# A two-helix minibinder for a bacterial methylated-DNA–protein-cysteine methyltransferase

The starting design was a 64-residue minibinder that laid two helices against a bacterial methylated-DNA–protein-cysteine methyltransferase, a DNA repair protein. All structures and outcomes described here were computed predictions, untested by experiment.

Target sequence: MYKLDYASPIGVIEIAGTEHFIASVLFAEREEIVNFPANDTPQLLLDCSTELDEYFKGRRKDFSVLYKLQGTMFQTTVWQALTTVPYGKTASYKEIAQQIENEKAVRAVGMTNSKNVISIIVPCHRIIGKNGKLTGYAGGLWRKQWLLEHELKYSFNLD

Starting binder: SFESLSPGEKRAVLERGRDELIAELRRVLRSPIREGESEDEADERWKRGLKAVIAAMDALKALA

Backbone model:
């Protein structure tokens, strides 16, 4: 498993993966860059870092890097459904539960959303709870708010 | 009307509208549960406000 740090406007992001897939994209609880590019750093991790940089600069709305979802069938079903929520849009946990045809599972969808380990690329920040609150985001509520504001700002390209 | 504006004037109108909608989004997201309001009532108010901002942004894009 290889690692690479990306310095974002909202904290250090640790990218982890192999030559074949990204395994996680997580906000680190540190402020320092510790995982630097090396000769053996897979191109996929370098590409992920580039795509994140483009995203934070408002130039990228969709990601192309390969990633692997590791969890239960229910969890992977939920995380896959999150990827259908477009840039600059939102969905409620109830809407996701309806989309996966399990309307009784709204709380479990919320729990699964908070357990997402592939931040931004699997867009758990786009899911708004029944409560209207920004709860259930692993990177903290302030990051969820920042990401939603960022995406709305750049969803409107005037060039 | 909007259609008669110069490209620079259209851009300025669109940018002001976008900035206003982002400010409104911030107000919606930071609105506390009101005194006497149930949690479900607050959820519905937040959901309506958020969806309204997103719909208004879509309408603004359609002018471009």
């Amino acid at each position: 498993m290889y690692k690479l740090d990306y310095a974002s406007p909202i904290g250090v992001i640790e990218i982890a993966g192999t030559e074949h897939f990204i395994a996680s994209v997580l906000f680190a609880e540190r402020e320092e860059i510790v995982n630097f590019p090396a000769n053996d750093t897979p191109q996929l991790l370098l590409d992920c870092s580039t795509e994140l940089d483009e995203y934070f600069k408002g130039r990228r709305k969709d990601f192309s890097v390969l990633y692997k979802l590791q969890g239960t069938m229910f969890q992977t079903t939920v995380w896959q459904a999150l990827t259908t929520v477009p840039y600059g849009k939102t969905a409620s946990y109830k809407e996701i539960a309806q989309q996966i045809e399990n309307e009784k599972a709204v709380r479990a969808v919320g729990m699964t959303n908070s357990k997402n380990v592939i931040s931004i690329i699997v867009p758990c920040h786009r899911i708004i709870g029944k409560n209207g609150k920004l709860t259930g985001y692993a990177g903290g509520l302030w990051r969820k708010q920042w990401l939603l504001e960022h995406e709305l700002k750049y969803s409107f390209n005037l060039d | 009307s909007f259609e008669s504006l110069s490209p620079g004037e259209k851009r300025a109108v669109l940018e002001r509208g976008r900035d206003e909608l982002i400010a409104e989004l911030r107000r919606v997201l930071r609105s506390p549960i009101r005194e006497g309001e149930s949690e479900d009532e607050a959820d519905e108010r937040w959901k309506r406000g958020l969806k309204a901002v997103i719909a208004a942004m879509d309408a603004l894009k359609a002018l471009a």

Helix 1 followed the target's last helix, with binder Ile22, Leu25, Arg26 and Leu29 facing target Gln145, Glu149, Leu152 and Lys153. Helix 2 crossed the target loops around Lys89 and Lys130. Both helices gathered around Phe156 in the target's C-terminal tail.

Each mutant was made from, and compared with, the best design so far, called the incumbent. Below, residues numbered up to 64 belong to the binder and higher ones to the target.

## Glutamate 39 to leucine

Replacing glutamate 39 with leucine was predicted to weaken binding. Glu39, in helix 2, had formed a salt bridge with target Lys133, which leucine could not supply. The mutant could not be placed on the target with confidence, so that explanation remained tentative.

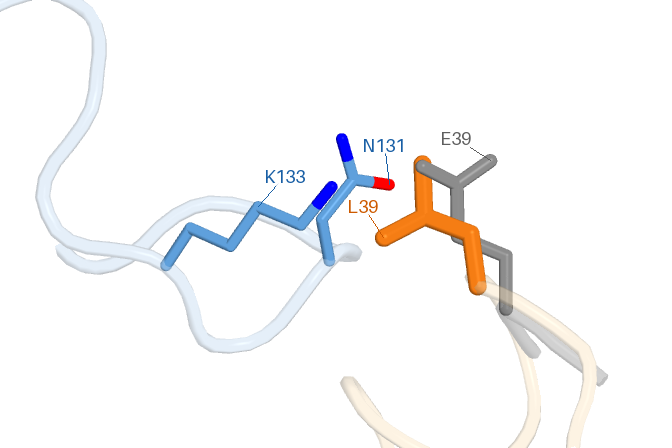
Glutamate 39 (gray) to leucine (orange), overlaid on the incumbent's pose, with target Asn131 and Lys133 in blue. These views use one predicted model apiece and draw its polar contacts as dashes; the text follows the consensus of the predictions, so the two can differ.

## Lysine 51 to aspartate

The mutant changing lysine 51 to aspartate was far superior by the score and became the incumbent. Lys51, in helix 2, had paired with target Glu95, whereas Asp51 only grazed Thr90. Elsewhere, Arg18 gained a hydrogen bond to the target's Phe156 backbone, Leu25 and Leu29 reached Leu148, and Asp43 lost its bond to the Asn131 backbone. The local contacts did not explain the gain, which may have come from a better seating of helix 1.

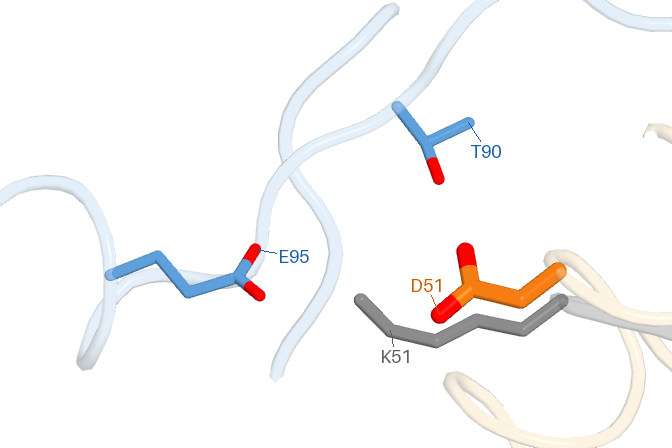
Lysine 51 to aspartate, with target Thr90 and Glu95.

## Aspartate 43 to tyrosine

Aspartate 43 to tyrosine underperformed in silico. Asp43, in helix 2, had rested on target Gly129 and hydrogen-bonded to the Lys130 backbone. Tyrosine bonded to the Ile128 backbone instead and lay along Ile128 to Lys130, while binder Lys47 left target Ala91. A compact carboxylate probably suited this loop better than a broad ring.

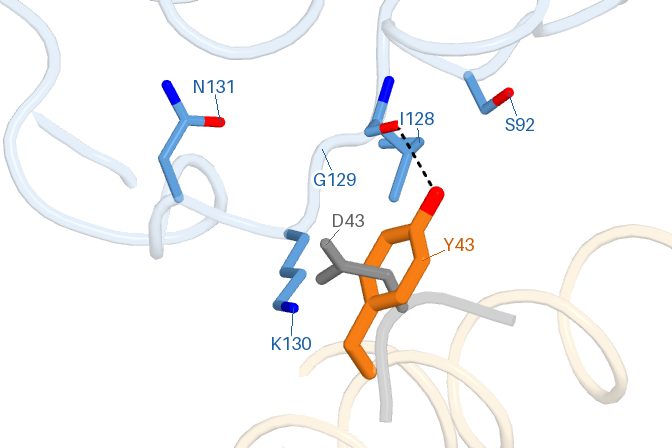
Aspartate 43 to tyrosine, with target Ser92 and Ile128 to Asn131.

## Leucine 25 to arginine

A large loss of binding was predicted for leucine 25 to arginine. From helix 1, leucine had nestled against target Leu148, Glu149 and Leu152; arginine kept only Leu152. The binder shifted, separating Leu14 from target Phe156 and Leu29 from Gln145. This largely nonpolar patch apparently accommodated a long, charged side chain poorly.

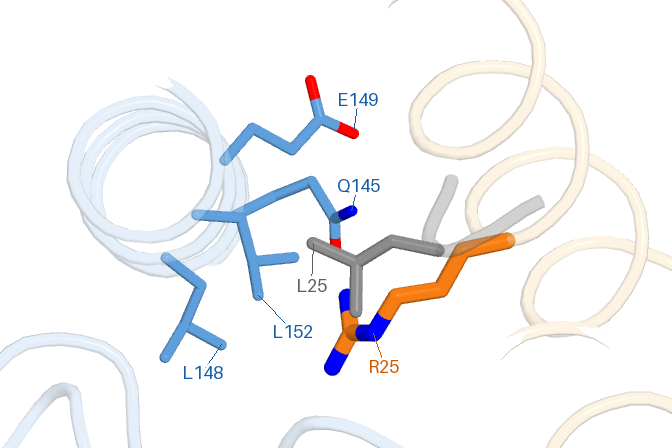
Leucine 25 to arginine, with target Gln145, Leu148, Glu149 and Leu152.

## Lysine 61 to phenylalanine and alanine 64 to methionine

Together, lysine 61 to phenylalanine and alanine 64 to methionine were far inferior by the score. In helix 2, Phe61 still met target Phe156 but lacked lysine's hydrogen bond to the Ser155 backbone. At the binder's terminus, Met64 touched Leu158 where alanine had touched Phe156. Arg18 also lost its bond to the Phe156 backbone. Neither replacement could be blamed alone.

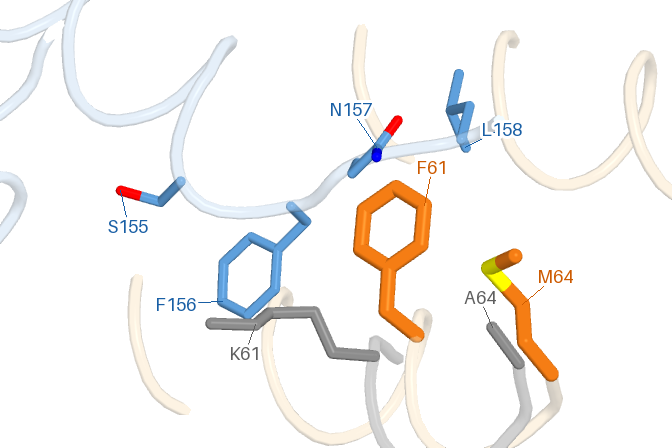
Lysine 61 to phenylalanine and alanine 64 to methionine, with target Ser155 to Leu158.

## Alanine 23 to glutamate

Alanine 23 to glutamate left predicted binding about the same and was not kept. Neither side chain made a lasting contact with the target from this helix 1 position, which probably explained its indifference to charge.

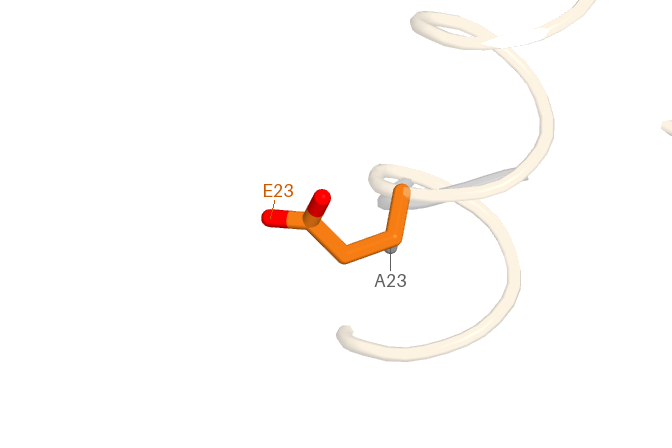
Alanine 23 to glutamate, with no target residue near enough to draw.

## Leucine 21 to alanine

Changing leucine 21 to alanine was expected to hurt badly. Leu21, in helix 1, had only brushed target Leu152, yet no reliable placement emerged for the mutant. So light a contact did not account for the loss; leucine may have supported the binder's own fold.

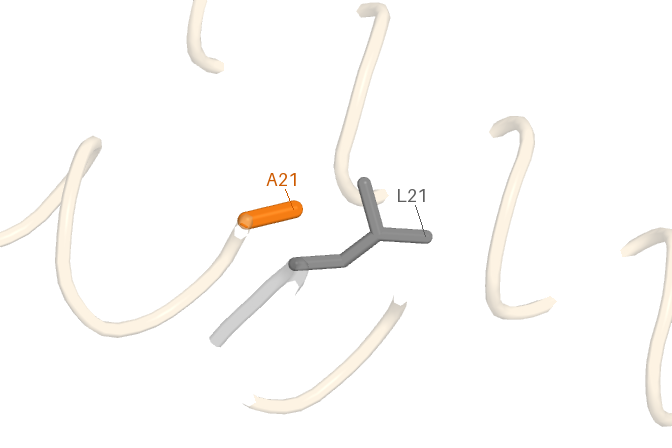
Leucine 21 to alanine, overlaid on the incumbent's pose, with no target residue near enough to draw.

## Glutamate 15 to arginine

Glutamate 15 to arginine was predicted to strengthen binding and joined Asp51 in the incumbent. Glu15, in helix 1, had simply leaned on target Leu158. Arginine hydrogen-bonded to that residue's backbone and formed a salt bridge with Asp159. Arg18 also paired with Asp159, while Arg11 ceased to, and Asp43 lost its bond to the Lys130 backbone. A positive charge plausibly suited the acidic end of the target's tail better than a negative one.

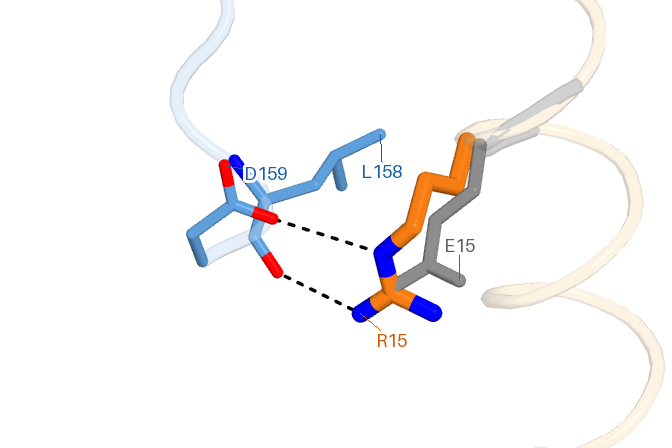
Glutamate 15 to arginine, with target Leu158 and Asp159.

## Arginine 26 to tyrosine and alanine 42 to threonine

The mutant combining arginine 26 to tyrosine with alanine 42 to threonine underperformed in silico. In helix 1, Tyr26 stayed against target Glu149 without arginine's salt bridge. Position 42, in helix 2, had no persistent target contact in either form. Removing positive charge near Glu149 may have mattered, but the two effects were not separated.

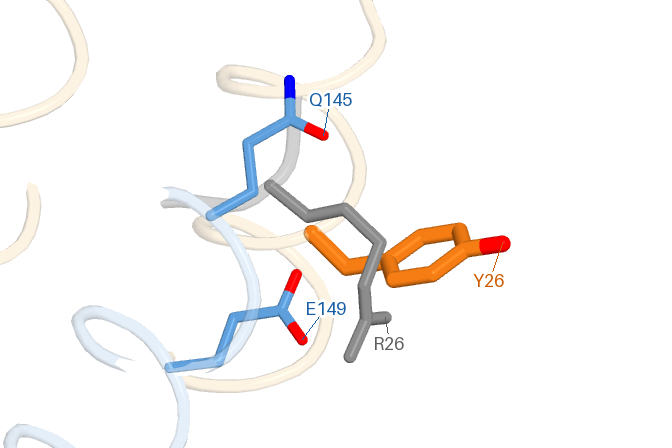
Arginine 26 to tyrosine, with target Gln145 and Glu149.

## Arginine 18 to methionine

By the score, arginine 18 to methionine was inferior. Arg18, in helix 1, had touched target Lys153 and Leu158, bonded to the Phe156 backbone and paired with Asp159. Methionine merely rested on Phe156, and Arg15 lost its bond to the Leu158 backbone. Renewed links from Arg11 to Asp159 and Asp43 to Lys130 apparently did not compensate.

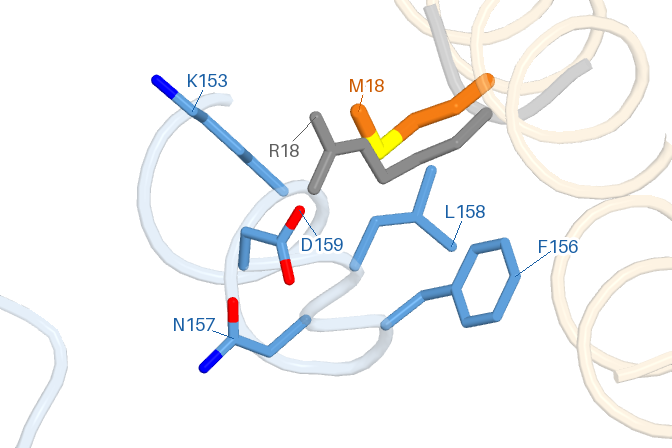
Arginine 18 to methionine, with target Lys153 and Phe156 to Asp159.

## Aspartate 58 to tryptophan

Aspartate 58 to tryptophan was predicted to weaken binding greatly. Asp58, in helix 2, had formed a salt bridge with target Lys89. Tryptophan lay against the same lysine, suggesting that added surface was a poor substitute for complementary charge.

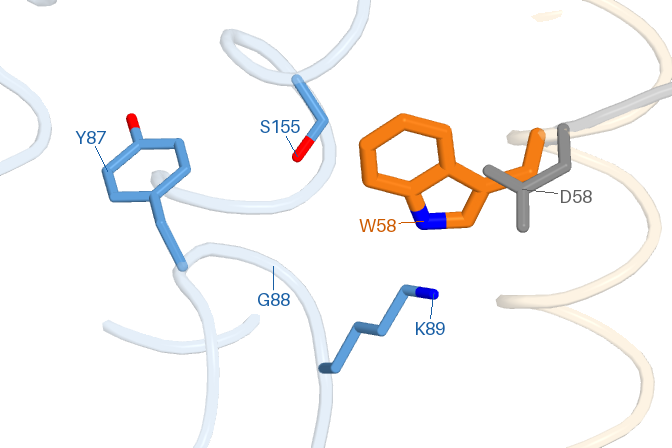
Aspartate 58 to tryptophan, with target Tyr87, Gly88, Lys89 and Ser155.

## Aspartate 43 to tryptophan

With aspartate 43 changed to tryptophan, the design underperformed by a wide margin in silico. In this incumbent, Asp43 had touched target Lys130 and hydrogen-bonded to the Asn131 backbone. Tryptophan met only Gly129, and binder Lys47 traded its salt bridge with Glu95 for contact with Ser92. As with tyrosine, a bulky ring seemed ill suited to this loop.

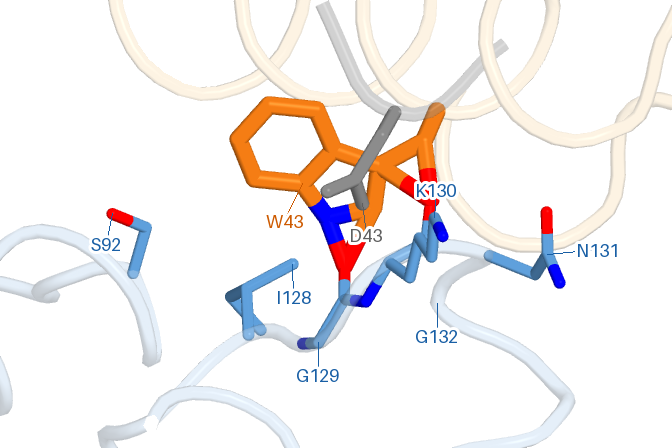
Aspartate 43 to tryptophan, with target Ser92 and Ile128 to Gly132.

## Arginine 11 to alanine and aspartate 43 to arginine

Pairing arginine 11 to alanine with aspartate 43 to arginine was expected to hurt severely. In helix 1, Ala11 gave up arginine's packing and backbone hydrogen bond with target Leu158, and Arg15 lost its bond there too. Arg43 lay on Gly129 and Lys130 without bonding to Asn131, while Lys47 parted from target Glu95. With both sites disturbed, the cost could not be apportioned.

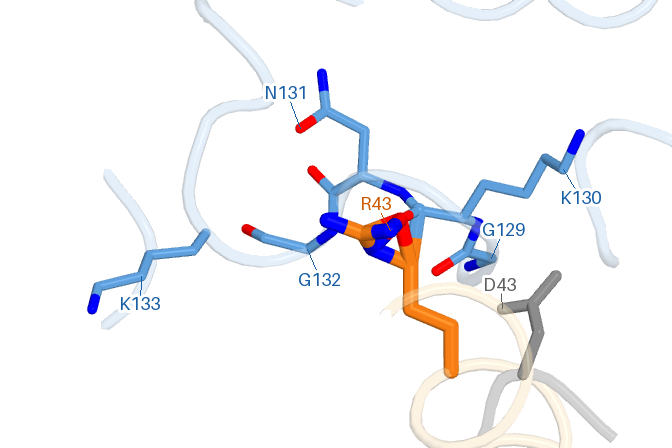
Aspartate 43 to arginine, with target Gly129 to Lys133.

## Arginine 18 to tyrosine

Arginine 18 to tyrosine proved far inferior by the score. The ring touched target Lys153 and Phe156 but reproduced neither the Asp159 salt bridge nor the bond to the Phe156 backbone. Arg11 and Arg15 both lost their hydrogen bonds to Leu158, suggesting that Arg18 helped position the target's tail for its neighbors.

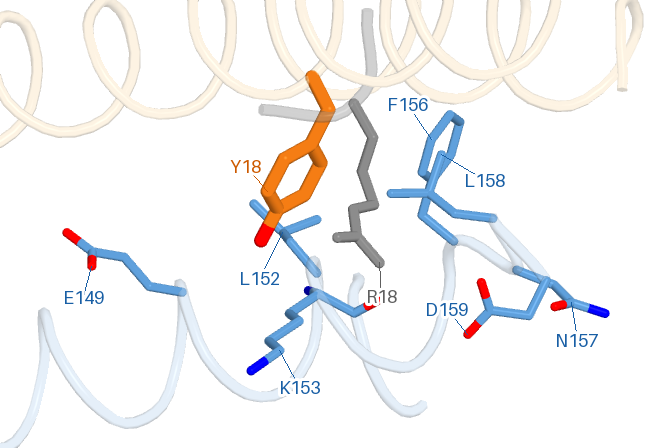
Arginine 18 to tyrosine, with target residues including Lys153, Phe156, Leu158 and Asp159.

## Isoleucine 22 to valine

Shortening isoleucine 22 to valine was expected to help, and the replacement was carried forward. In the incumbent's helix 1, Ile22 had touched only target Lys153; valine met Glu149 and Leu152 as well. The smaller side chain may have let the helices fit more closely, although Arg18 now approached the like charge of Lys153.

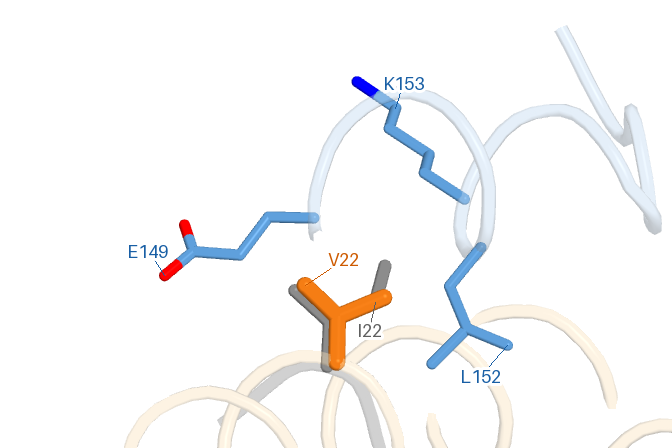
Isoleucine 22 to valine, with target Glu149, Leu152 and Lys153.

## Arginine 18 to methionine alongside Val22

In the Val22 incumbent, arginine 18 to methionine was predicted to weaken binding sharply. Methionine kept target Leu158 but lost Lys153, Phe156 and the Asp159 salt bridge. Leu14 moved from Phe156 to Leu158, Arg15 lost its backbone hydrogen bond, and Val22 left Leu152. Any relief of repulsion from Lys153 was apparently outweighed by these losses.

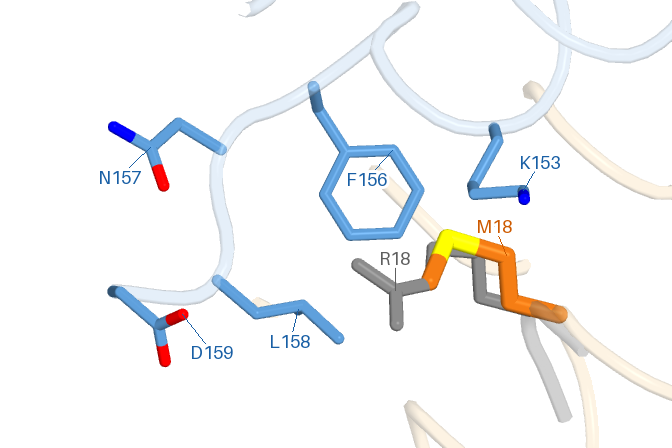
Arginine 18 to methionine, with target Lys153 and Phe156 to Asp159.

## Arginine 26 to lysine

Arginine 26 to lysine was about equal by the score, and the incumbent kept arginine. Lysine still lay against target Glu149 but formed no salt bridge. The bridge itself therefore seemed dispensable, at least while the side chain remained positive.

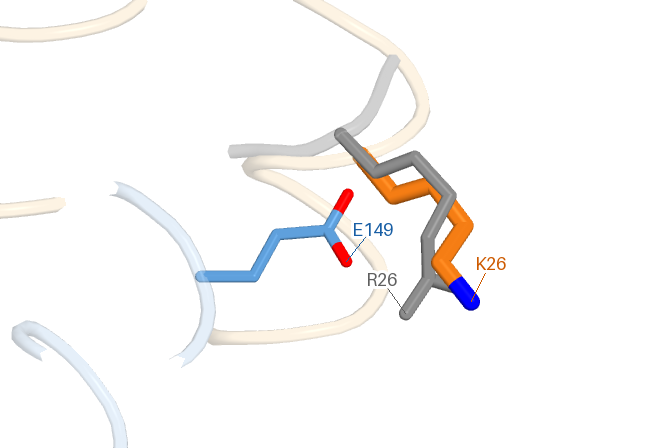
Arginine 26 to lysine, with target Glu149.

## Lysine 47 to asparagine

Weaker binding was predicted for lysine 47 to asparagine. Lys47 had reached from helix 2 to form a salt bridge with target Glu95, whereas asparagine only skimmed Ile128, Gly129 and Lys130. Binder Trp46 also lost contact with Asn131. The shorter, neutral side chain probably lacked the reach and charge for this site.

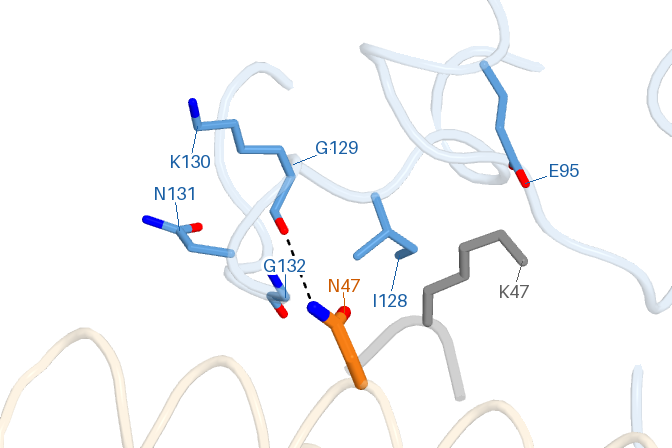
Lysine 47 to asparagine, with target Glu95 and Ile128 to Gly132.

## Arginine 30 to glutamine and leucine 50 to valine

The mutant combining arginine 30 to glutamine with leucine 50 to valine outperformed the incumbent in silico and replaced it. In helix 1, Gln30 settled against target Gln145, which arginine had scarcely reached. In helix 2, Val50 met Thr90 where leucine had met Ile128. Either adjustment, or both, could have improved the fit.

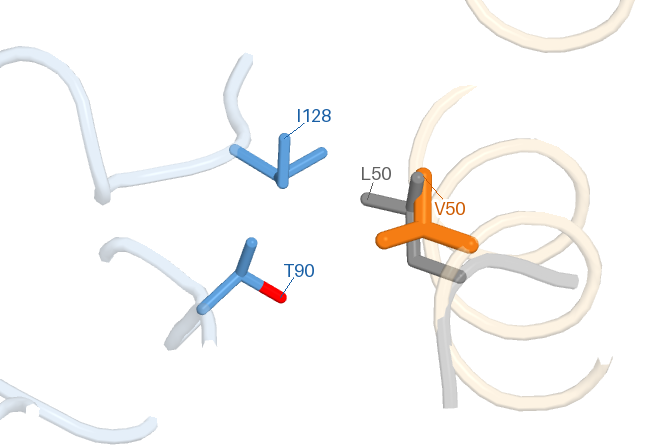
Leucine 50 to valine, with target Thr90 and Ile128.

## The resulting design and the target's preferences

That last mutant was the best overall, differing from the start by Arg15, Val22, Gln30, Val50 and Asp51. It was far superior to the starting design by the score, and its interface was predicted with confidence.

Final binder: SFESLSPGEKRAVLRRGRDELVAELRRVLQSPIREGESEDEADERWKRGVDAVIAAMDALKALA

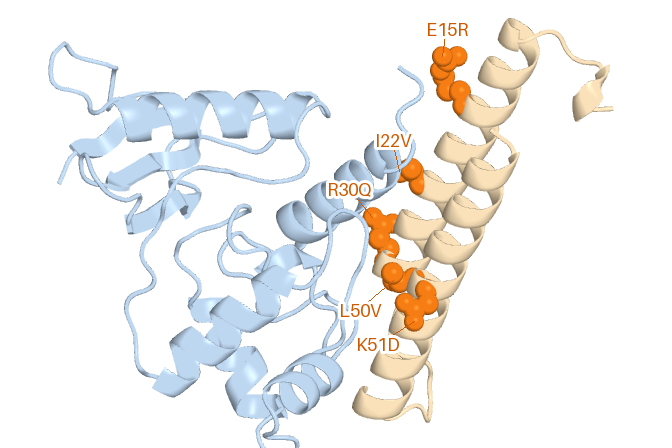
The final complex, with the target pale blue, the binder pale orange and side chains differing from the start as orange spheres.

The predictions favored a nonpolar center bordered by matched charges and hydrogen bonds to the target's backbone. Against the target helix bearing Leu148 and Leu152, they preferred aliphatic side chains, with valine at binder position 22 and leucine at 25. Leu29 extended that patch, and Leu14, Met57, Leu60 and Ala64 surrounded target Phe156, although none of these five was varied alone.

At the edges, they favored arginines at 15 and 18 for the tail ending in Asp159, aspartate at 43 for the loop around Lys130, and aspartate at 58 opposite Lys89. Glutamate at 39, lysine at 47 and aspartate at 51 each surpassed the one alternative examined, while Gln30 and Val50 were supported only as a pair. Position 26 accepted arginine or lysine, and position 23 tolerated glutamate.

The predictions argued against arginine at 25, bulky residues at 43 or 58, uncharged residues at 18, and large nonpolar residues at 61 and 64 together. They also disfavored trimming Leu21, even though it made little direct contact with the target.